# Reading a nanobody interface with a DUF427 protein

The binder covers a patch of strands and loops on a DUF427 domain-containing protein from Burkholderiaceae, a surface rich in aromatic rings, histidines and prolines.

Target: MSDASTSEQKPGGHTIVIHENSHRVRVIHGGVTMADTQAALTLCETGLPDVVYFPREHVNMARLERSTHSSHCPFKGDASYFHLRTEDGLIENAVWSYEAPFEQVGQIKGYLAFYTSRVDRIDQTS

Starting nanobody (VHH): QVQLQESGGGLVQAGGSLRLSCAASGSISRFHIMGWYRQAPGKEREFVAAIDIGGGTNYRDSVKGRFTISRDNAKNTVYLQMNSLKPEDTAVYYCAAQDYLTGAPHLYWGQGTQVTVSS

Here is the predicted structure of the unmutated complex.
Amino acid sequence: MSDASTSEQKPGGHTIVIHENSHRVRVIHGGVTMADTQAALTLCETGLPDVVYFPREHVNMARLERSTHSSHCPFKGDASYFHLRTEDGLIENAVWSYEAPFEQVGQIKGYLAFYTSRVDRIDQTS
Amino acid sequence: QVQLQESGGGLVQAGGSLRLSCAASGSISRFHIMGWYRQAPGKEREFVAAIDIGGGTNYRDSVKGRFTISRDNAKNTVYLQMNSLKPEDTAVYYCAAQDYLTGAPHLYWGQGTQVTVSS
């Protein structure tokens, strides 16, 4: 736990832990690298799969189009969404971000996360 | 494909109680987070309470101590016990659920049930 930044609730509650991820993590779709970083964050949350959050500056933002869709997480705050531009058109709402997350998860502010089902793969290599 | 059905709304005097229920059905068999939001006329929809699959909860500050959220995972049902109701609690109450599988913040919504608290 030495490098982890944690946002923890009281015992018996909903737990979120954010770890620095120094592995090279890439998002690939249609043969195109959509993101490539060694500075990702991994968010671990009670009862959910781990989610990799990418620093915005390491994402191919030219392939993203801001969506009008939004949603709310009771534990993280309001999420904004982006469409992913591909040669075959838009993949709608394939990417989300917390632009003003709750304080407990402030580390992910402005980072981007990808739906794993809406991209070809997310690779993690050392 | 996912359906959320609320029940238990109605008219109640200030200081009274109501219990809302919401049953989930359809193509998703489990939900990580289930909860309640509300919307008064002319206002934005606002968060009320949520509970995760393990029983962890969060509440809007103005309802803490008065409202209690609980869930029955076997029935895919969430409940909101509302005590000490005030006229400002008057709103349409919406059930919401987040699926278990992705970690994405997408919510499914119910149709809503009216709660009216008279002074």

Every structure and binding outcome here comes from computation, not measurement. Numbering runs sequentially along each chain rather than following an antibody scheme. Edited residues always belong to the binder, and the starting design is the first running best.

## Trial 1

Is G103Y/L107R any cause for concern about binding?

Prediction: Yes, binding is expected to worsen. In CDR3, G103 grazes target L48, P49, V51 and W96, while L107 grazes target H72. The variant cannot be placed reliably, so its contacts are unknown.

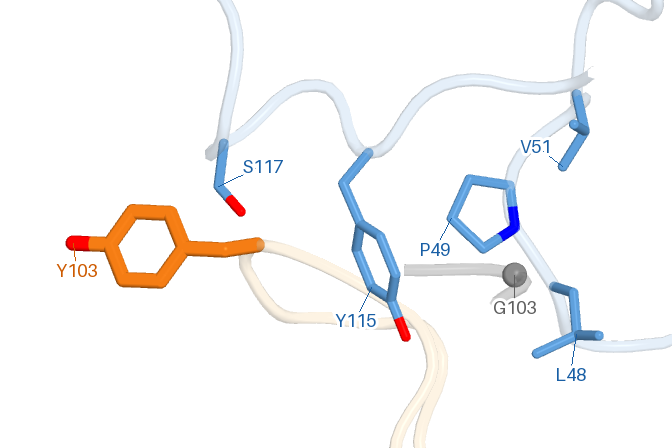
G103Y, laid onto the earlier pose near target L48, P49, V51 and Y115, with the old residue gray, the new orange and the target blue. The close-ups each come from a single predicted structure, whose polar contacts are dashed; the text follows the consensus of the predictions, so the two can differ.

## Trial 2

Does N58D/L107R weaken or strengthen binding?

Prediction: It weakens modelled binding. N58 in CDR2 hydrogen-bonds to the backbone of target P74 and rests against F75. Aspartate lacks asparagine's hydrogen-bond donor, which may matter, but the pose is uncertain and L107R could be responsible.

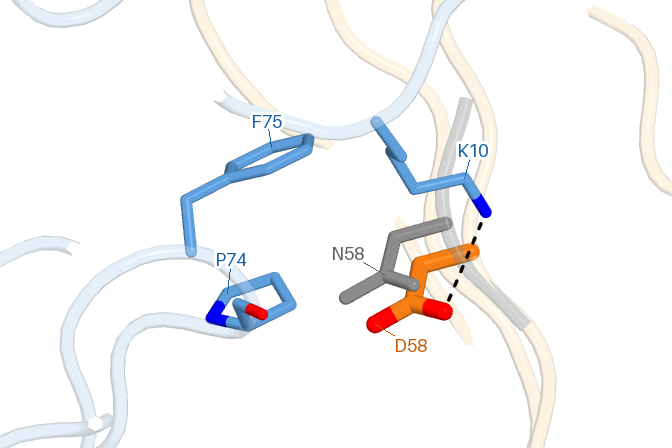
N58D beside target K10, P74 and F75.

## Trial 3

What is Y100F/L101V likely to do to binding?

Prediction: Likely diminish it. In CDR3, Y100 lies against target G47 and L101 brushes target P49. The edits remove a hydroxyl and shorten a side chain. With no dependable pose, the loss goes unexplained.

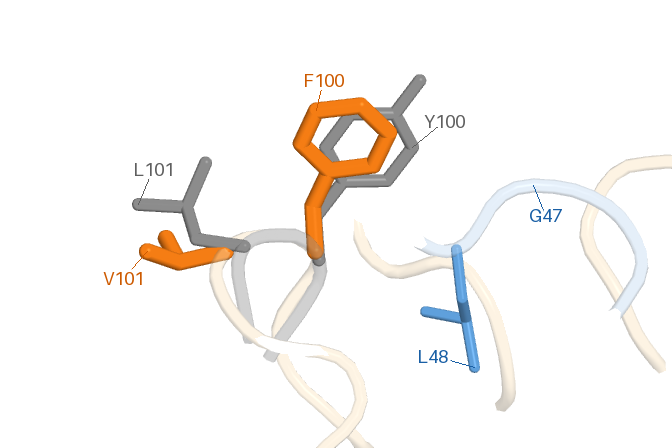
Y100F/L101V near target G47 and L48.

## Trial 4

Does I33L/D52T strengthen the binder's hold?

Prediction: Yes, predicted binding strengthens greatly, making this the running best. In CDR1, L33 keeps isoleucine's contact with target P74 and F75. In CDR2, T52 trades aspartate's hydrogen bond to target H14 for packing against H14 and F75. An uncharged residue may suit these rings better, though neither edit is tested alone.

Elsewhere, binder Y37 gains a hydrogen bond to the backbone of target H72, the binder's H106 backbone bonds to target Y81, and binder N58 settles against target P74.

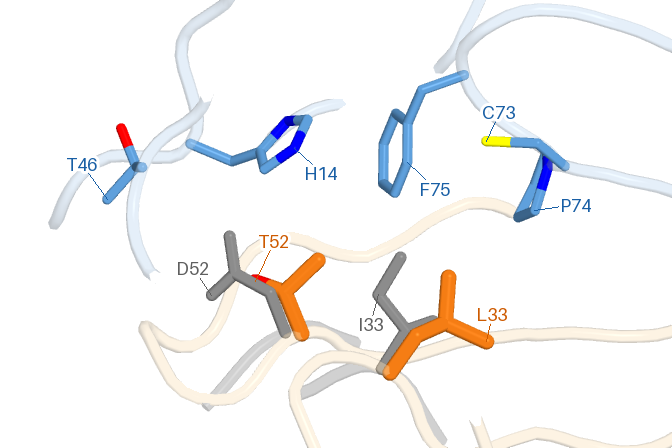
I33L/D52T with target H14, T46, P74 and F75.

## Trial 5

Does L33F/T52I leave binding unchanged?

Prediction: No, computed binding goes down. I52 adds target T46 to its contacts, but F33 keeps only target P74, losing F75, and binder N58 stops packing against P74. The larger side chains may fit this loop less closely.

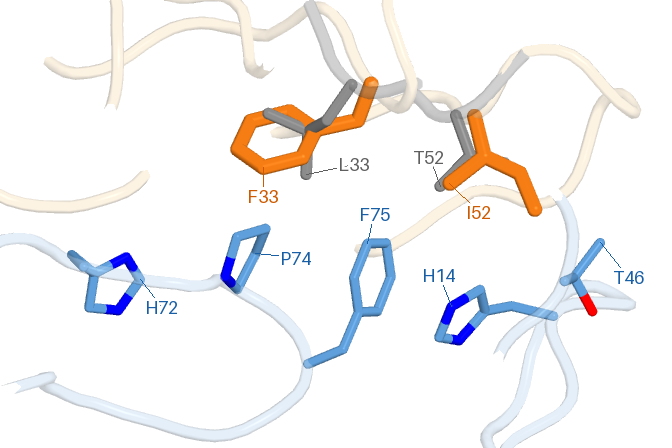
L33F/T52I among target H14, T46, P74 and F75.

## Trial 6

With Y100W/H106L, how would the binder compare with the running best?

Prediction: Likely far worse. Y100 skims target G47, L48 and P49, while H106 in CDR3 bonds to target Y81 through its backbone. Leucine could in principle keep that bond, and no reliable pose emerges to explain the drop.

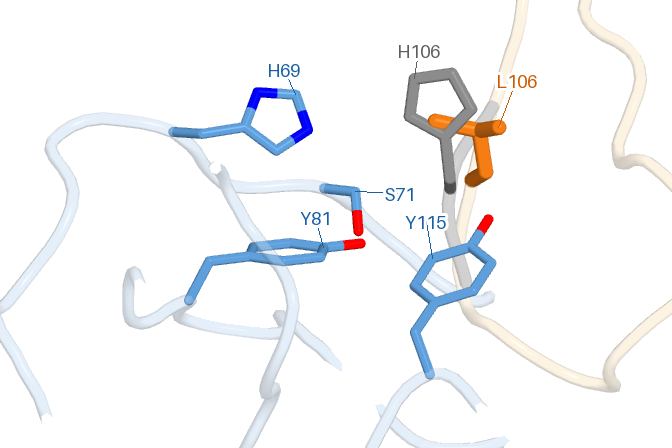
H106L near target H69, S71, Y81 and Y115.

## Trial 7

Is G56W/T57H any cause for concern about binding?

Prediction: Yes, binding is expected to worsen sharply. In CDR2, G56 lightly touches target H14 and F75, and T57 target K10 and F75. The new rings may crowd this edge, although their placement is uncertain.

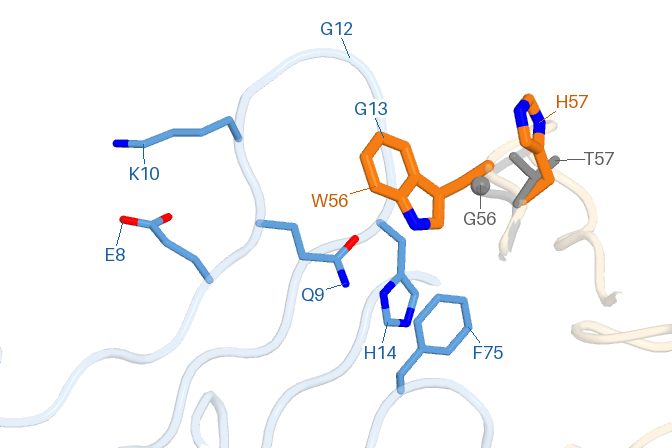
G56W/T57H beside target K10, H14 and F75.

## Trial 8

Does T102W/H106F weaken or strengthen binding?

Prediction: It greatly weakens modelled binding. T102 in CDR3 brushes target P49, V51 and Y115, and H106 supplies the backbone bond to target Y81. Larger aromatics might unseat the loop, but no trustworthy pose confirms this.

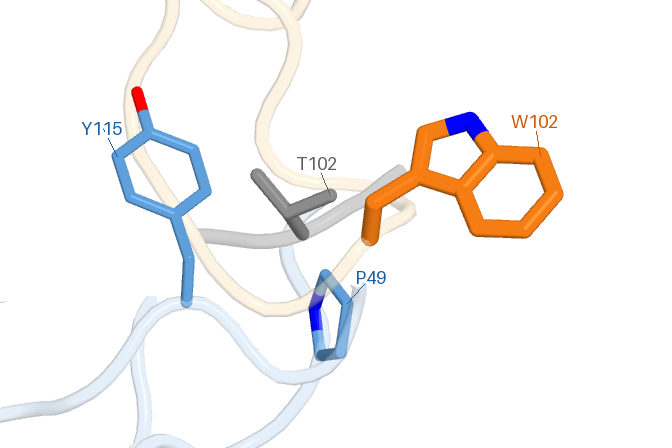
T102W, laid onto the earlier pose, with target P49 and Y115.

## Trial 9

What is I53L/G103Y likely to do to binding?

Prediction: Likely diminish it severely. I53 in CDR2 has no consistent target contact, and the variant's pose is unresolved. G103Y now accompanies losses with different partners, suggesting little room beside target P49 or a need for glycine's flexibility.

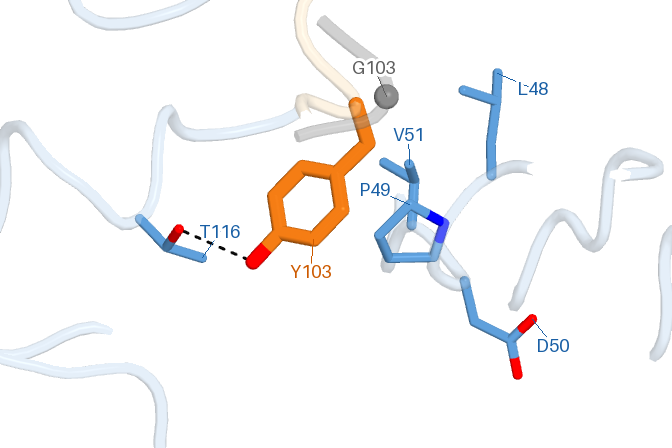
G103Y near target L48, P49, D50 and V51.

## Trial 10

Does T57D/N58F strengthen the binder's hold?

Prediction: No, predicted binding gets much weaker. Phenylalanine's side chain cannot reproduce N58's hydrogen bond to target P74, and D57 adds charge where threonine grazed target K10 and F75. Either could matter, as the new contacts cannot be established.

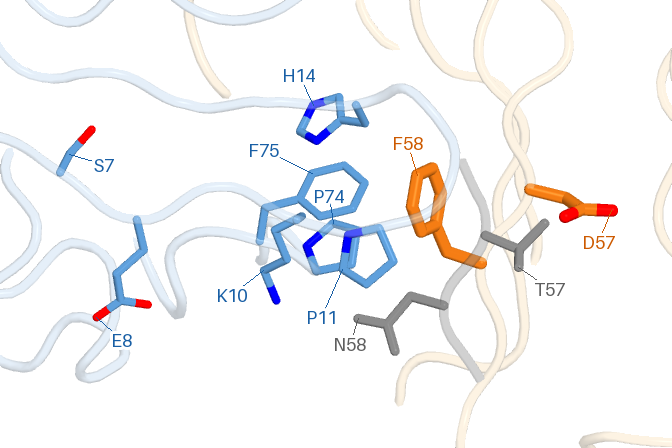
T57D/N58F with target K10, H14, P74 and F75.

## Trial 11

Does H32K/G103F leave binding unchanged?

Prediction: No, computed binding falls steeply. H32 in CDR1 rests against target L48. Lysine replaces its ring with a flexible, charged chain, while position 103 again gains bulk. Without a reliable pose, the cause stays open.

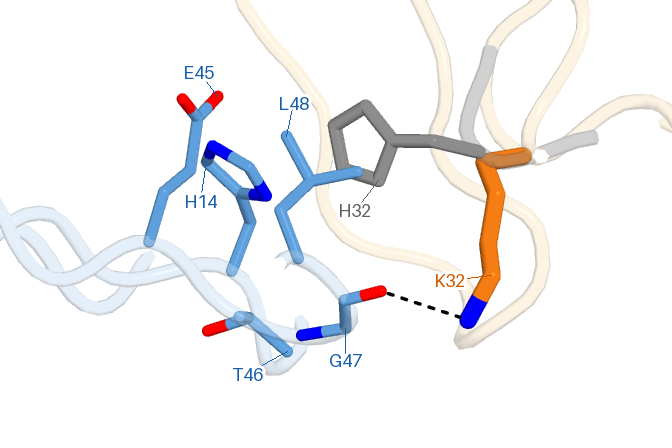
H32K beside target E45, T46, G47 and L48.

## Trial 12

With N58K/A104G, how would the binder compare with the running best?

Prediction: Likely far better, and both edits carry forward. K58 preserves the hydrogen bond to target P74's backbone and the packing against P74 and F75. In CDR3, G104 loosens alanine's contact with target W96 and Y115, while the binder's H106 backbone gains a hydrogen bond to Y115. Glycine may let the loop settle, but the credit belongs to the pair.

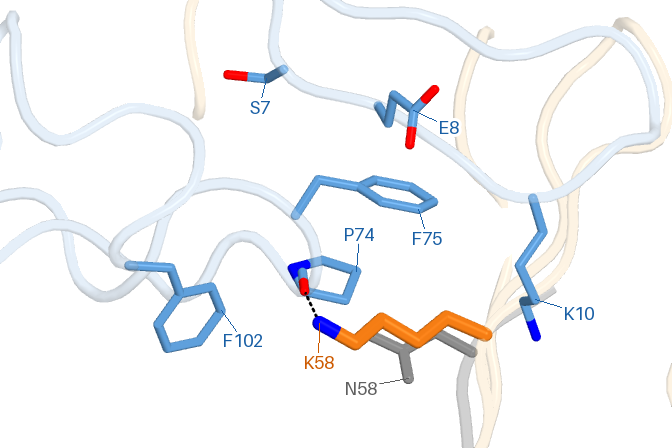
N58K near target E8, P74, F75 and F102.

## Trial 13

Is G103F/P105L any cause for concern about binding?

Prediction: Yes, binding is expected to worsen greatly. F103 gains packing against target P49 and Y115. L105 contacts target W96 and Y115 but loses proline's fit against A79 and Y81 and its backbone bond to S71. Binder H106 loses its bonds to target Y81 and Y115, and binder T102 its packing against Y115. The added bulk appears to disrupt how CDR3 sits.

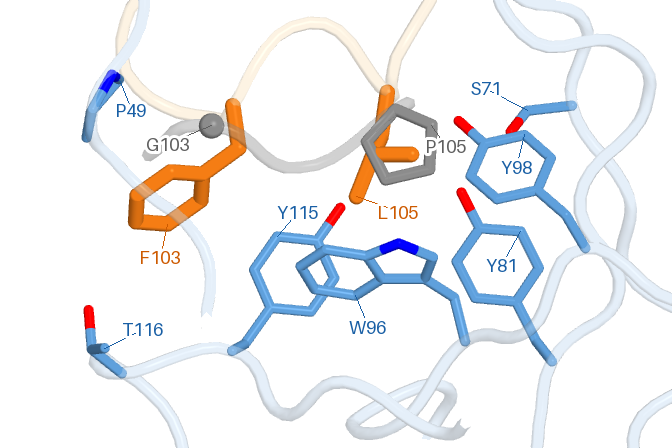
G103F/P105L among target P49, S71, Y81, W96 and Y115.

## Trial 14

Does T102R/P105A weaken or strengthen binding?

Prediction: It greatly weakens modelled binding. T102 lies against target Y115, and P105 against target A79, Y81 and W96. The new pose is uncertain, but another loss on replacing proline suggests that its rigid ring matters. Arginine may also contribute.

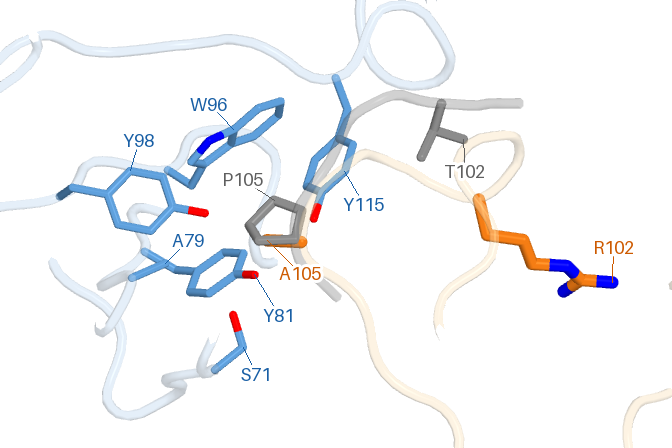
T102R/P105A with target A79, Y81, W96 and Y115.

## Trial 15

What is G54V/Y100N likely to do to binding?

Prediction: Likely enhance it, giving a new running best. In CDR2, G54 only grazes target G12, whereas V54 presses against target H14 and T46. N100 merely skims target G47, where tyrosine packed. Binder H32 also gives up packing against G47 and gains a hydrogen bond to target E45. The new contacts plausibly outweigh those lost.

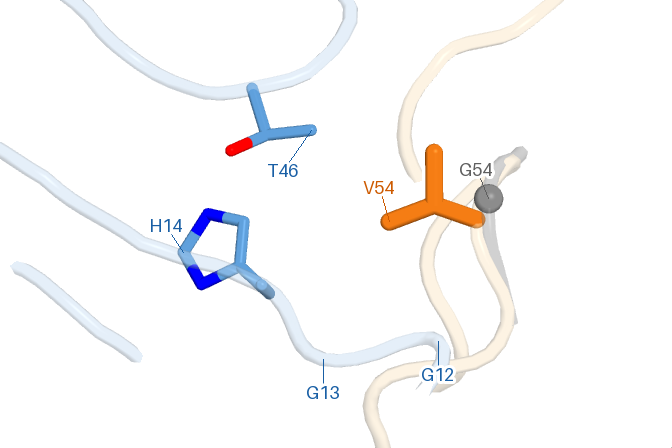
G54V beside target G12, G13, H14 and T46.

## What this target wants

The best design carries I33L/D52T/G54V/N58K/Y100N/A104G. It is predicted to bind far better than the start, with a confidently modelled interface.

Final sequence: QVQLQESGGGLVQAGGSLRLSCAASGSISRFHLMGWYRQAPGKEREFVAAITIVGGTKYRDSVKGRFTISRDNAKNTVYLQMNSLKPEDTAVYYCAAQDNLTGGPHLYWGQGTQVTVSS

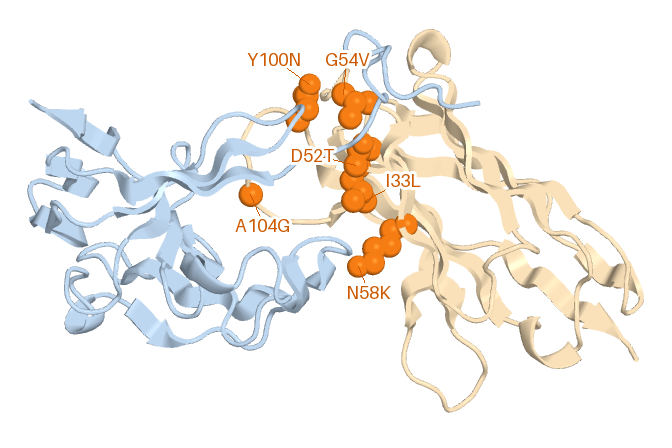
The final complex, with the target pale blue, the binder pale orange and side chains that differ from the start as orange spheres.

Around target H14, T46, P74 and F75, the predictions favor moderately sized, uncharged side chains (binder L33, T52 and V54), plus a hydrogen-bond donor at binder position 58. The binder's framework aromatics Y37 and F47 hold target H72, and its H32 bonds to target E45.

Across target S71, Y81, W96 and Y115, they favor compact CDR3 residues: T102, glycines at 103 and 104, and P105, with backbone hydrogen bonds from P105 and H106.

They disfavor variants with bulk at binder positions 56, 102 or 103, aspartate or phenylalanine at 58, joint enlargement of 33 and 52, or replacement of P105 or H106. Because every trial pairs edits, each single-position preference remains an inference.